The starting design was a 93-residue minibinder set against the ribosomal silencing factor RsfS from a Gammaproteobacteria bacterium.

Target sequence: MKTRDLLELSLSALNEVKGKDISCLEVSELTDLTDFMVIVTGNTIRQVRALADNLIVSAKRNDVKIIGVEGYSEGDWTLVDLGDLVVHIMLPEARKFYDLEKLWAIHLRADTDQDF

Starting binder: QPLFFKLEAIRRAPYALEVDEDGRLQPVDEGDYYLFRLRDQNGDEWVVQFDEDGNVQVFLITDGKARPVSVSKVSIILPLLRWLYRKLKAAAQ

Co-folded model of the target and the binder:
Amino acid sequence: MKTRDLLELSLSALNEVKGKDISCLEVSELTDLTDFMVIVTGNTIRQVRALADNLIVSAKRNDVKIIGVEGYSEGDWTLVDLGDLVVHIMLPEARKFYDLEKLWAIHLRADTDQDF
Amino acid sequence: QPLFFKLEAIRRAPYALEVDEDGRLQPVDEGDYYLFRLRDQNGDEWVVQFDEDGNVQVFLITDGKARPVSVSKVSIILPLLRWLYRKLKAAAQ
């Protein structure tokens, strides 16, 4: 599946469960770890899980491998790794504090020991 | 009150960290470790260490002295750190 199709599939799945404030960032110029980062808000732990569930079901229907899922049982911040795309599903407070859109510019520059 | 953490630095290191008798983090052992430096909203520094098997050790640093603490203290940010660890380790292979 092309990365664009994976992105469209994922955004559709998140919208079906009424994911809030969906943000999509192309990060391929910033990191080798993935190509796109999608951030979405669920207002409750139940909605965060529902967003993750629908995303996973939709990915499986389209033969997309789920590389990993982190934080599902806690539900404050669930991360679904689809390879070329990573989806962050977060409660509002976690999303506001971490501001993931700015995170990548800082973290990948700090691979030297000067900061330890 | 719940703690929130900013990720300030990532380092792959050929050593683990341990707390010495003076409360300082010192390099020990040979290996392949991933170190994440965090800062909480109170200004305290944290170090989260992943070993080659994905086992996690957490240190809290206050007033220049480090002590090991429960991994549960950083549970909110672990999804990001575990993902970063897996990706960085895979890329190094």

The binder's helix lay across the target's sheet, around Glu70, Trp77 and Asp81. Its first strand ran past the target's Phe97 and Tyr98 toward the C-terminal tail, which ends at Phe116. All structures and binding outcomes here were computed, not measured. Each round altered the template, the best binder so far; changed residues are the binder's, and their contact partners are the target's.

## Round 1: Position 83

Trp83Val changed a helix residue that touched Leu33, Thr34, Leu79, Val86 and Trp104 and hydrogen-bonded to Asp81. The variant was predicted to bind more tightly and became the template. Valine rested against Glu70 and Leu79, while the binder's Lys87 gained hydrogen bonds to the target backbone at Leu33 and Gly83. Removing the bulky ring probably let the helix settle differently.

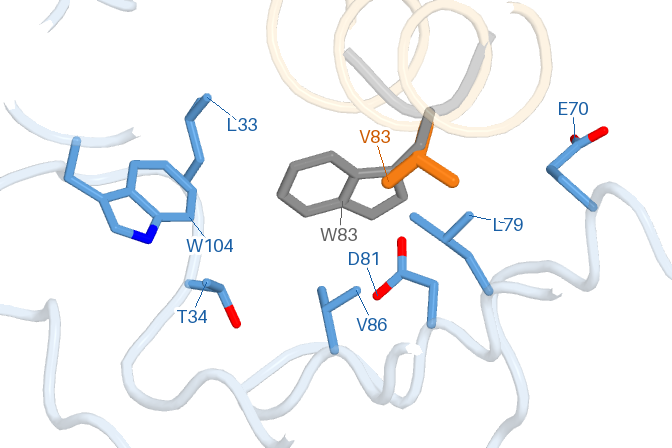
Trp83Val near the target's Leu33, Glu70, Leu79 and Asp81, with the old side chain gray, the new one orange and target residues blue. The close-ups each come from a single predicted structure, whose polar contacts are dashed; the text counts only contacts that most of the models share.

## Round 2: Sheet and helix

Phe5Val, Leu7Tyr, Arg37Ile and Lys87Arg came together. Phe5 had a backbone hydrogen bond to Tyr98, Leu7 touched Ile106, Arg37 met Asp115 and Phe116, and Lys87 supplemented its hydrogen bonds with a salt bridge to Asp81. Predicted binding was far weaker, and the template stayed. The variant could not be placed reliably, leaving the cause unknown.

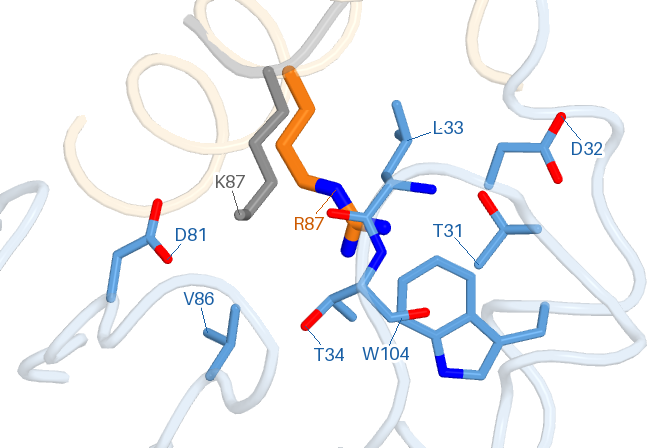
Lys87Arg overlaid on the template's pose, near the target's Leu33 and Asp81.

## Round 3: Along the tail

This round combined Arg11Tyr, Arg12Asn, Pro27Lys and Val47Ile. Arg11 touched Asp111 and Phe116 and formed a salt bridge with Asp113, Arg12 touched Ala110, Pro27 had no stable partner, and Val47 met Phe116. The result was predicted to bind more tightly, and all four changes were kept.

Tyr11 hydrogen-bonded to Arg109 and lay against Asp111 and Phe116. Asn12 paired backbone to backbone with Arg109 and Asp111, Lys27 bonded to the Gln114 backbone, and Ile47 still met Phe116, now joined by the binder's Leu17. Together they may have secured the tail along the sheet, though none was tested alone.

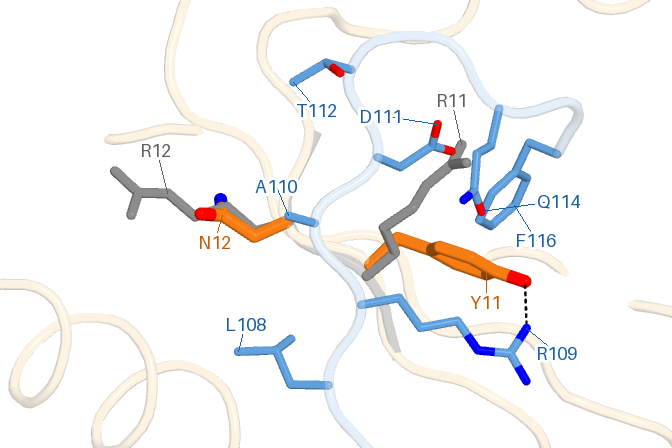
Arg11Tyr and Arg12Asn beside the target's Arg109, Asp111 and Phe116.

## Round 4: Position 88

Leu88Gln replaced a helix residue lying against Leu33 and Leu108. This variant was predicted to bind far more weakly and was dropped. Glutamine only grazed Leu33, and the binder's Phe5 lost its bond to Tyr98. A polar amide probably suited the space between two leucines poorly.

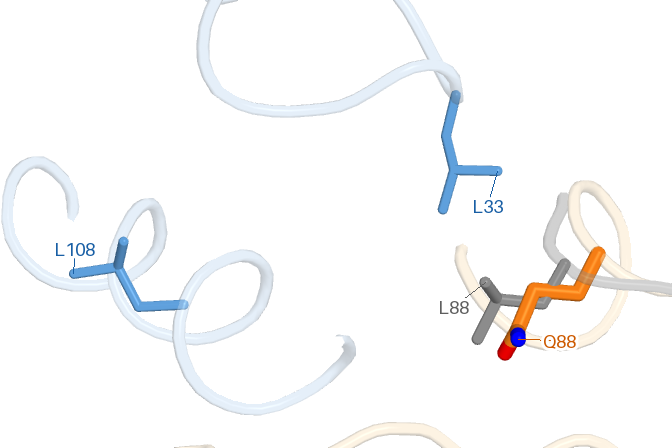
Leu88Gln with the target's Leu33 and Leu108.

## Round 5: N-terminus and helix

The changes were Phe4Gln, Lys6Met, Ile77Ala and Lys87Gln. Phe4 and Lys6 leaned on Phe97, Phe4 also met Tyr98, Ile77 brushed Trp77 and Tyr98, and Lys87 paired with Asp81. The set was discarded, being predicted to bind much more weakly. No dependable binding geometry emerged. Losing lysine's charge could have contributed, as could the other changes.

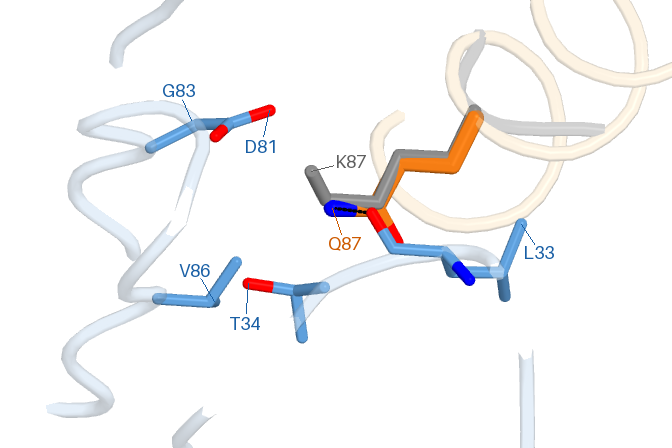
Lys87Gln near the target's Leu33, Asp81 and Gly83.

## Round 6: Both ends of the binder

Phe4Leu, Phe5His, Trp46Ser and Ala91Leu were made together. Phe4 touched Phe97 and Tyr98, Phe5 bonded to Tyr98 through backbone, Trp46 had no lasting contact, and Ala91 just reached Leu33. Predicted to bind more tightly, this design became the template.

Leu4 retained Phe97, His5 preserved the backbone bond, and Ser46 stayed clear of the target. Leu91 extended onto Asp32 and Leu33, and the binder's Arg86 gained a salt bridge to Asp81. Better hydrophobic cover of Leu33 was a plausible contributor, although the credit belonged to the group.

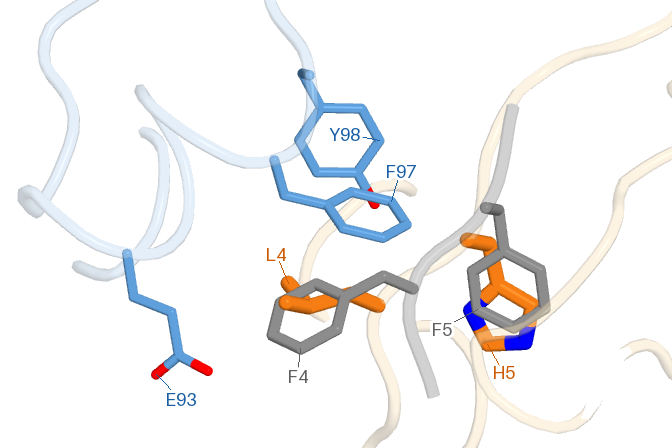
Phe4Leu and Phe5His beside the target's Glu93, Phe97 and Tyr98.

## Round 7: Position 77

Ile77Trp enlarged a helix residue that rested on Tyr98. Binding was predicted to be far weaker, so isoleucine remained. Tryptophan reached Tyr98 and Leu103, but the binder's Leu4 and Lys6 lost Phe97, and His5 lost its bond to Tyr98. The ring apparently gained contact by displacing the binder's N-terminus.

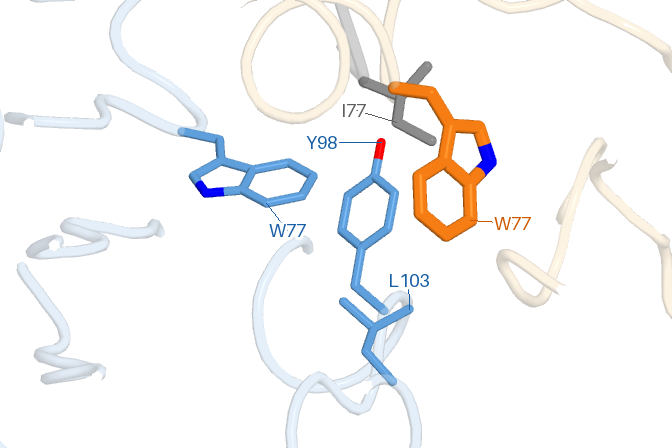
Ile77Trp among the target's Trp77, Tyr98 and Leu103.

## Round 8: Facing two phenylalanines

Lys6Arg and Gln41Glu altered residues touching Phe97. They came with Tyr11Phe and Leu17Met, at residues touching Phe116; Tyr11 also met Asp111 and Gln114. The combination was predicted to bind much more weakly and was set aside. Arg6 added a hydrogen bond to the Phe97 backbone and Met17 kept Phe116, but Glu41 nearly lost Phe97. Phe11 no longer met Asp111, and the binder's Asn12 lost its pairing there, suggesting a looser hold on the tail.

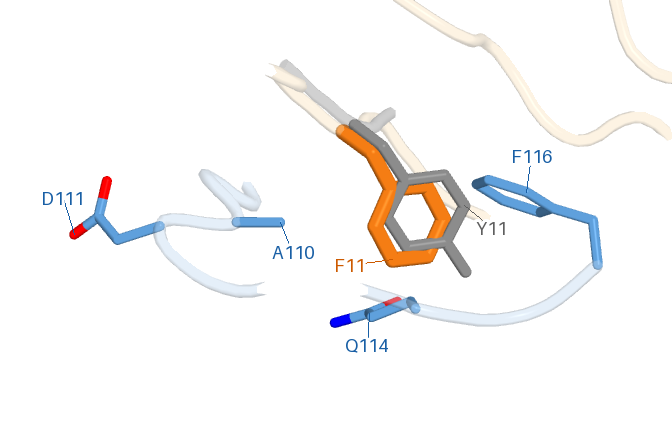
Tyr11Phe with the target's Asp111, Gln114 and Phe116.

## Round 9: Across the interface

Next came Ile10Leu, Gln41Ser, Ile76Leu and Arg86Gln. Ile10 touched Leu108 and Ala110 and paired with the Asp111 backbone, Gln41 met Phe97, Ile76 met Asp76, and Arg86 bridged Glu70 and Asp81. The prediction was for far weaker binding, and nothing was kept. The complex was too uncertain to interpret, though neutral glutamine could not have supplied arginine's salt bridges.

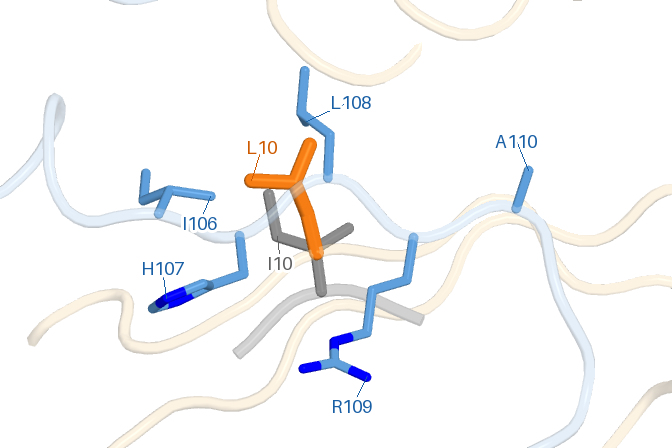
Ile10Leu near the target's Leu108, Arg109 and Ala110.

## Round 10: First strand and helix

Tyr11Met and Asn12Asp changed residues holding the tail at Asp111. Alongside them, Ile77Arg changed a partner of Tyr98, and Lys87Tyr a partner of Asp81. This design was predicted to bind far more weakly and was not adopted. It had no trustworthy placement. An aspartate beside the acidic tail and the loss of lysine were both possible liabilities.

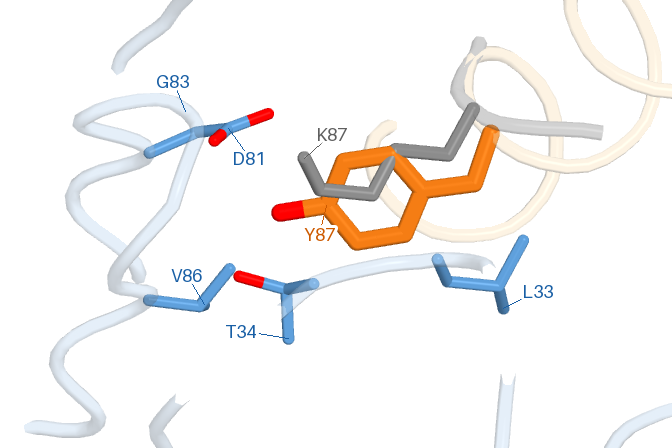
Lys87Tyr superimposed on the template's pose, near the target's Leu33, Asp81 and Gly83.

## Round 11: Tyrosines and lysines

Tyr11Leu, Tyr15Ser, Lys27Asp and Lys87Phe formed this set. Tyr11 lay along the tail, Tyr15 bonded to the Gln114 backbone, and Lys27 and Lys87 formed salt bridges with Asp115 and Asp81, respectively. With binding predicted to be much weaker, the template stood. The variant's position was unresolved, but neither salt bridge could have survived, and Asp27 may have repelled Asp115.

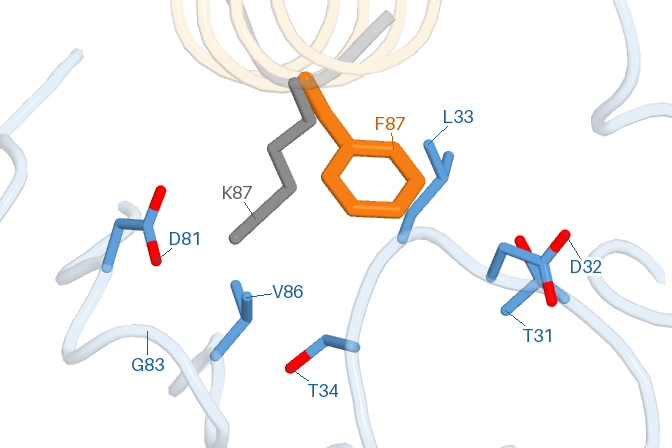
Lys87Phe laid over the template's pose, beside the target's Leu33, Asp81 and Gly83.

## Round 12: Mostly similar side chains

The changes were Leu4Gly, Ile10Leu, Tyr34Phe and Leu91Met. Leu4 touched Phe97, Ile10 held Leu108, Ala110 and Asp111, Tyr34 skimmed Ala110, and Leu91 covered Asp32 and Leu33. The variant was predicted to bind far more weakly and was dropped. Met91 preserved its contacts, but Gly4 hardly reached the target, Phe34 had no stable partner, and Leu10 retained only Leu108. Isoleucine's branching, which favors strands, may have supported the lost backbone pairing.

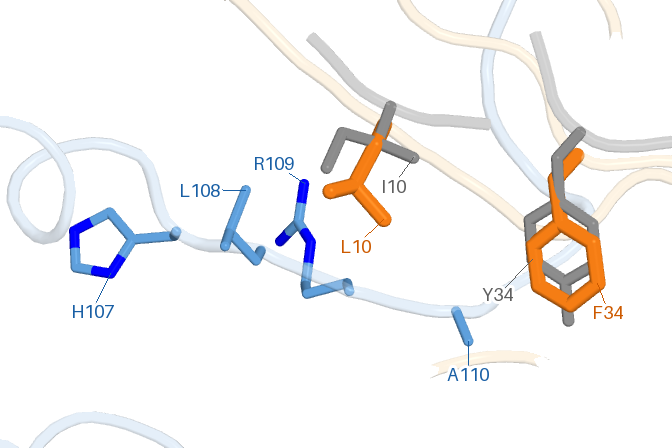
Ile10Leu and Tyr34Phe near the target's Leu108 and Ala110.

## Round 13: Tail and sheet contacts

Asn12Leu, Leu35Asn, Arg82Gln and Leu84Val changed partners of Asp111, Phe116, Glu70 and Leu108, respectively. Much weaker binding was predicted, and the changes were discarded. Leu12 kept the backbone pairing, but Asn35 left Phe116 and Gln82 only brushed Glu70. Val84 met Leu33 instead of Leu108, while the binder's Leu91 lost Leu33. Thinner hydrophobic packing was a likely cost.

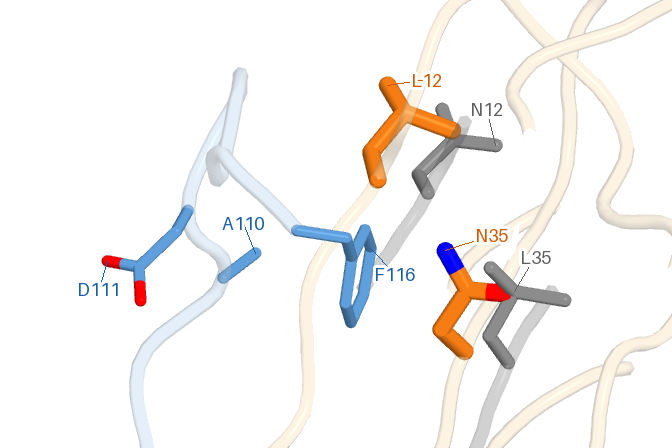
Asn12Leu and Leu35Asn with the target's Ala110, Asp111 and Phe116.

## Round 14: Position 13

Ala13Val changed a first-strand residue with no stable target contact. The variant was predicted to bind about as tightly as the template, which was retained. Valine found no partner either, probably explaining the indifference.

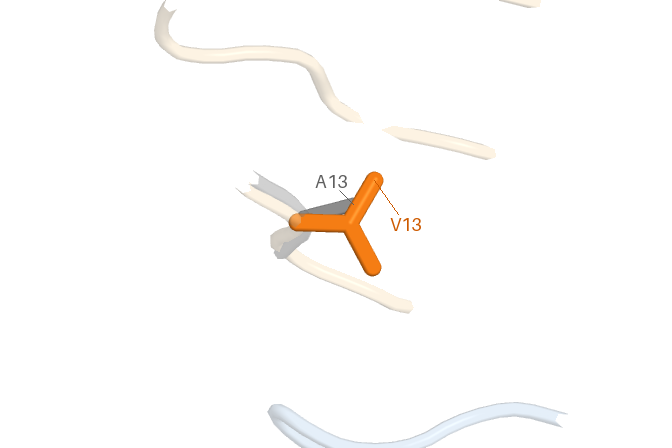
Ala13Val, with no target residue close enough to draw.

## Round 15: Near the aromatic patch

Leu4Ile and Lys6Arg changed partners of Phe97, Lys27Asn a partner of Asp115, and Ile77Trp a partner of Tyr98. The design was predicted to bind far more weakly and was not kept. The new tryptophan touched the target's Trp77 and Tyr98, but the other new residues made no lasting contact, and the backbone bonds from the binder's His5 and Asn12 vanished. The N-terminal losses resembled round 7, again suggesting crowding by tryptophan.

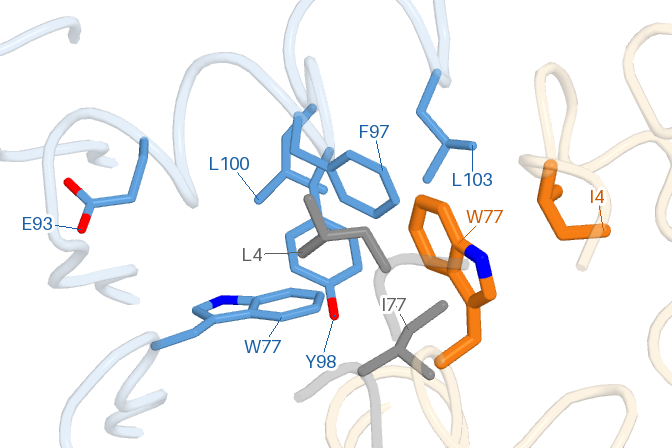
Ile77Trp and Leu4Ile near the target's Trp77, Phe97 and Tyr98.

## Round 16: Position 8

Glu8Pro changed a first-strand residue that had no steady partner. Binding was predicted to be much weaker, and glutamate stayed. Proline made no stable contact either, yet the binder's Lys6 lost Phe97, Ile10 lost Leu108 and Tyr11 lost Asp111. With its constrained backbone and no amide hydrogen, proline probably distorted the strand.

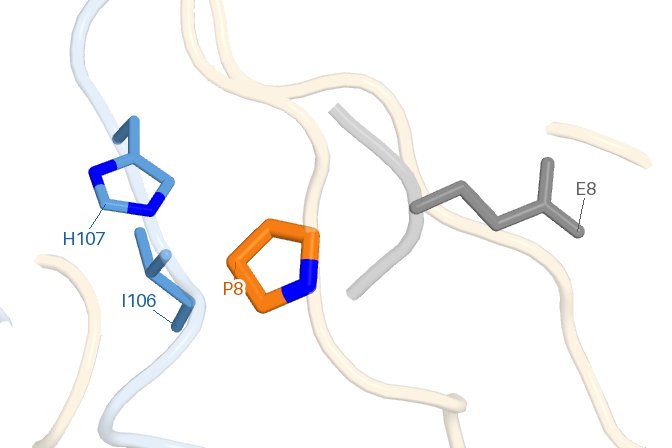
Glu8Pro near the target's Ile106 and His107.

## What the target favored

The best design came from round 6 and carried the changes of rounds 1, 3 and 6. It had a confidently modelled interface and was predicted to bind far more tightly than the start.

Final binder: QPLLHKLEAIYNAPYALEVDEDGRLQKVDEGDYYLFRLRDQNGDESIVQFDEDGNVQVFLITDGKARPVSVSKVSIILPLLRVLYRKLKALAQ

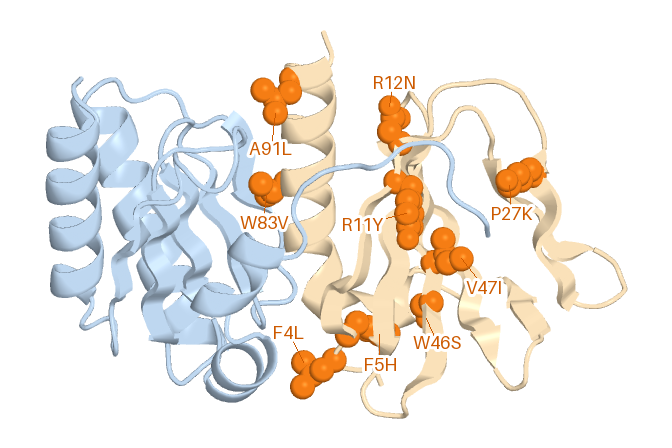
The final complex, with the target pale blue, the binder pale orange and side chains that differ from the start as orange spheres.

On the binder's helix, the predictions favored valine over tryptophan at position 83, and positively charged Arg86 and Lys87 facing the target's acidic Glu70 and Asp81. Every variant lacking Lys87 was predicted to bind far more weakly, though each had other changes. The target's Leu33 and Leu108 suited hydrophobic partners, supplied by the binder's Leu84, Leu88 and Leu91.

For the target's tail, the predictions favored backbone pairing at Asp111 through the binder's Ile10 and Asn12, with Lys27 opposite Asp115. The binder's Tyr11, Leu17, Leu35 and Ile47 gave Phe116 a hydrophobic surround. At the target's Phe97 and Tyr98, the preferred arrangement had moderately sized Leu4 and Ile77 on the binder, with Lys6 against Phe97 and the His5 backbone bond intact.

Single changes gave the clearest warnings: the predictions disfavored polar glutamine at binder position 88, bulky tryptophan at 77 and proline at 8 in the first strand.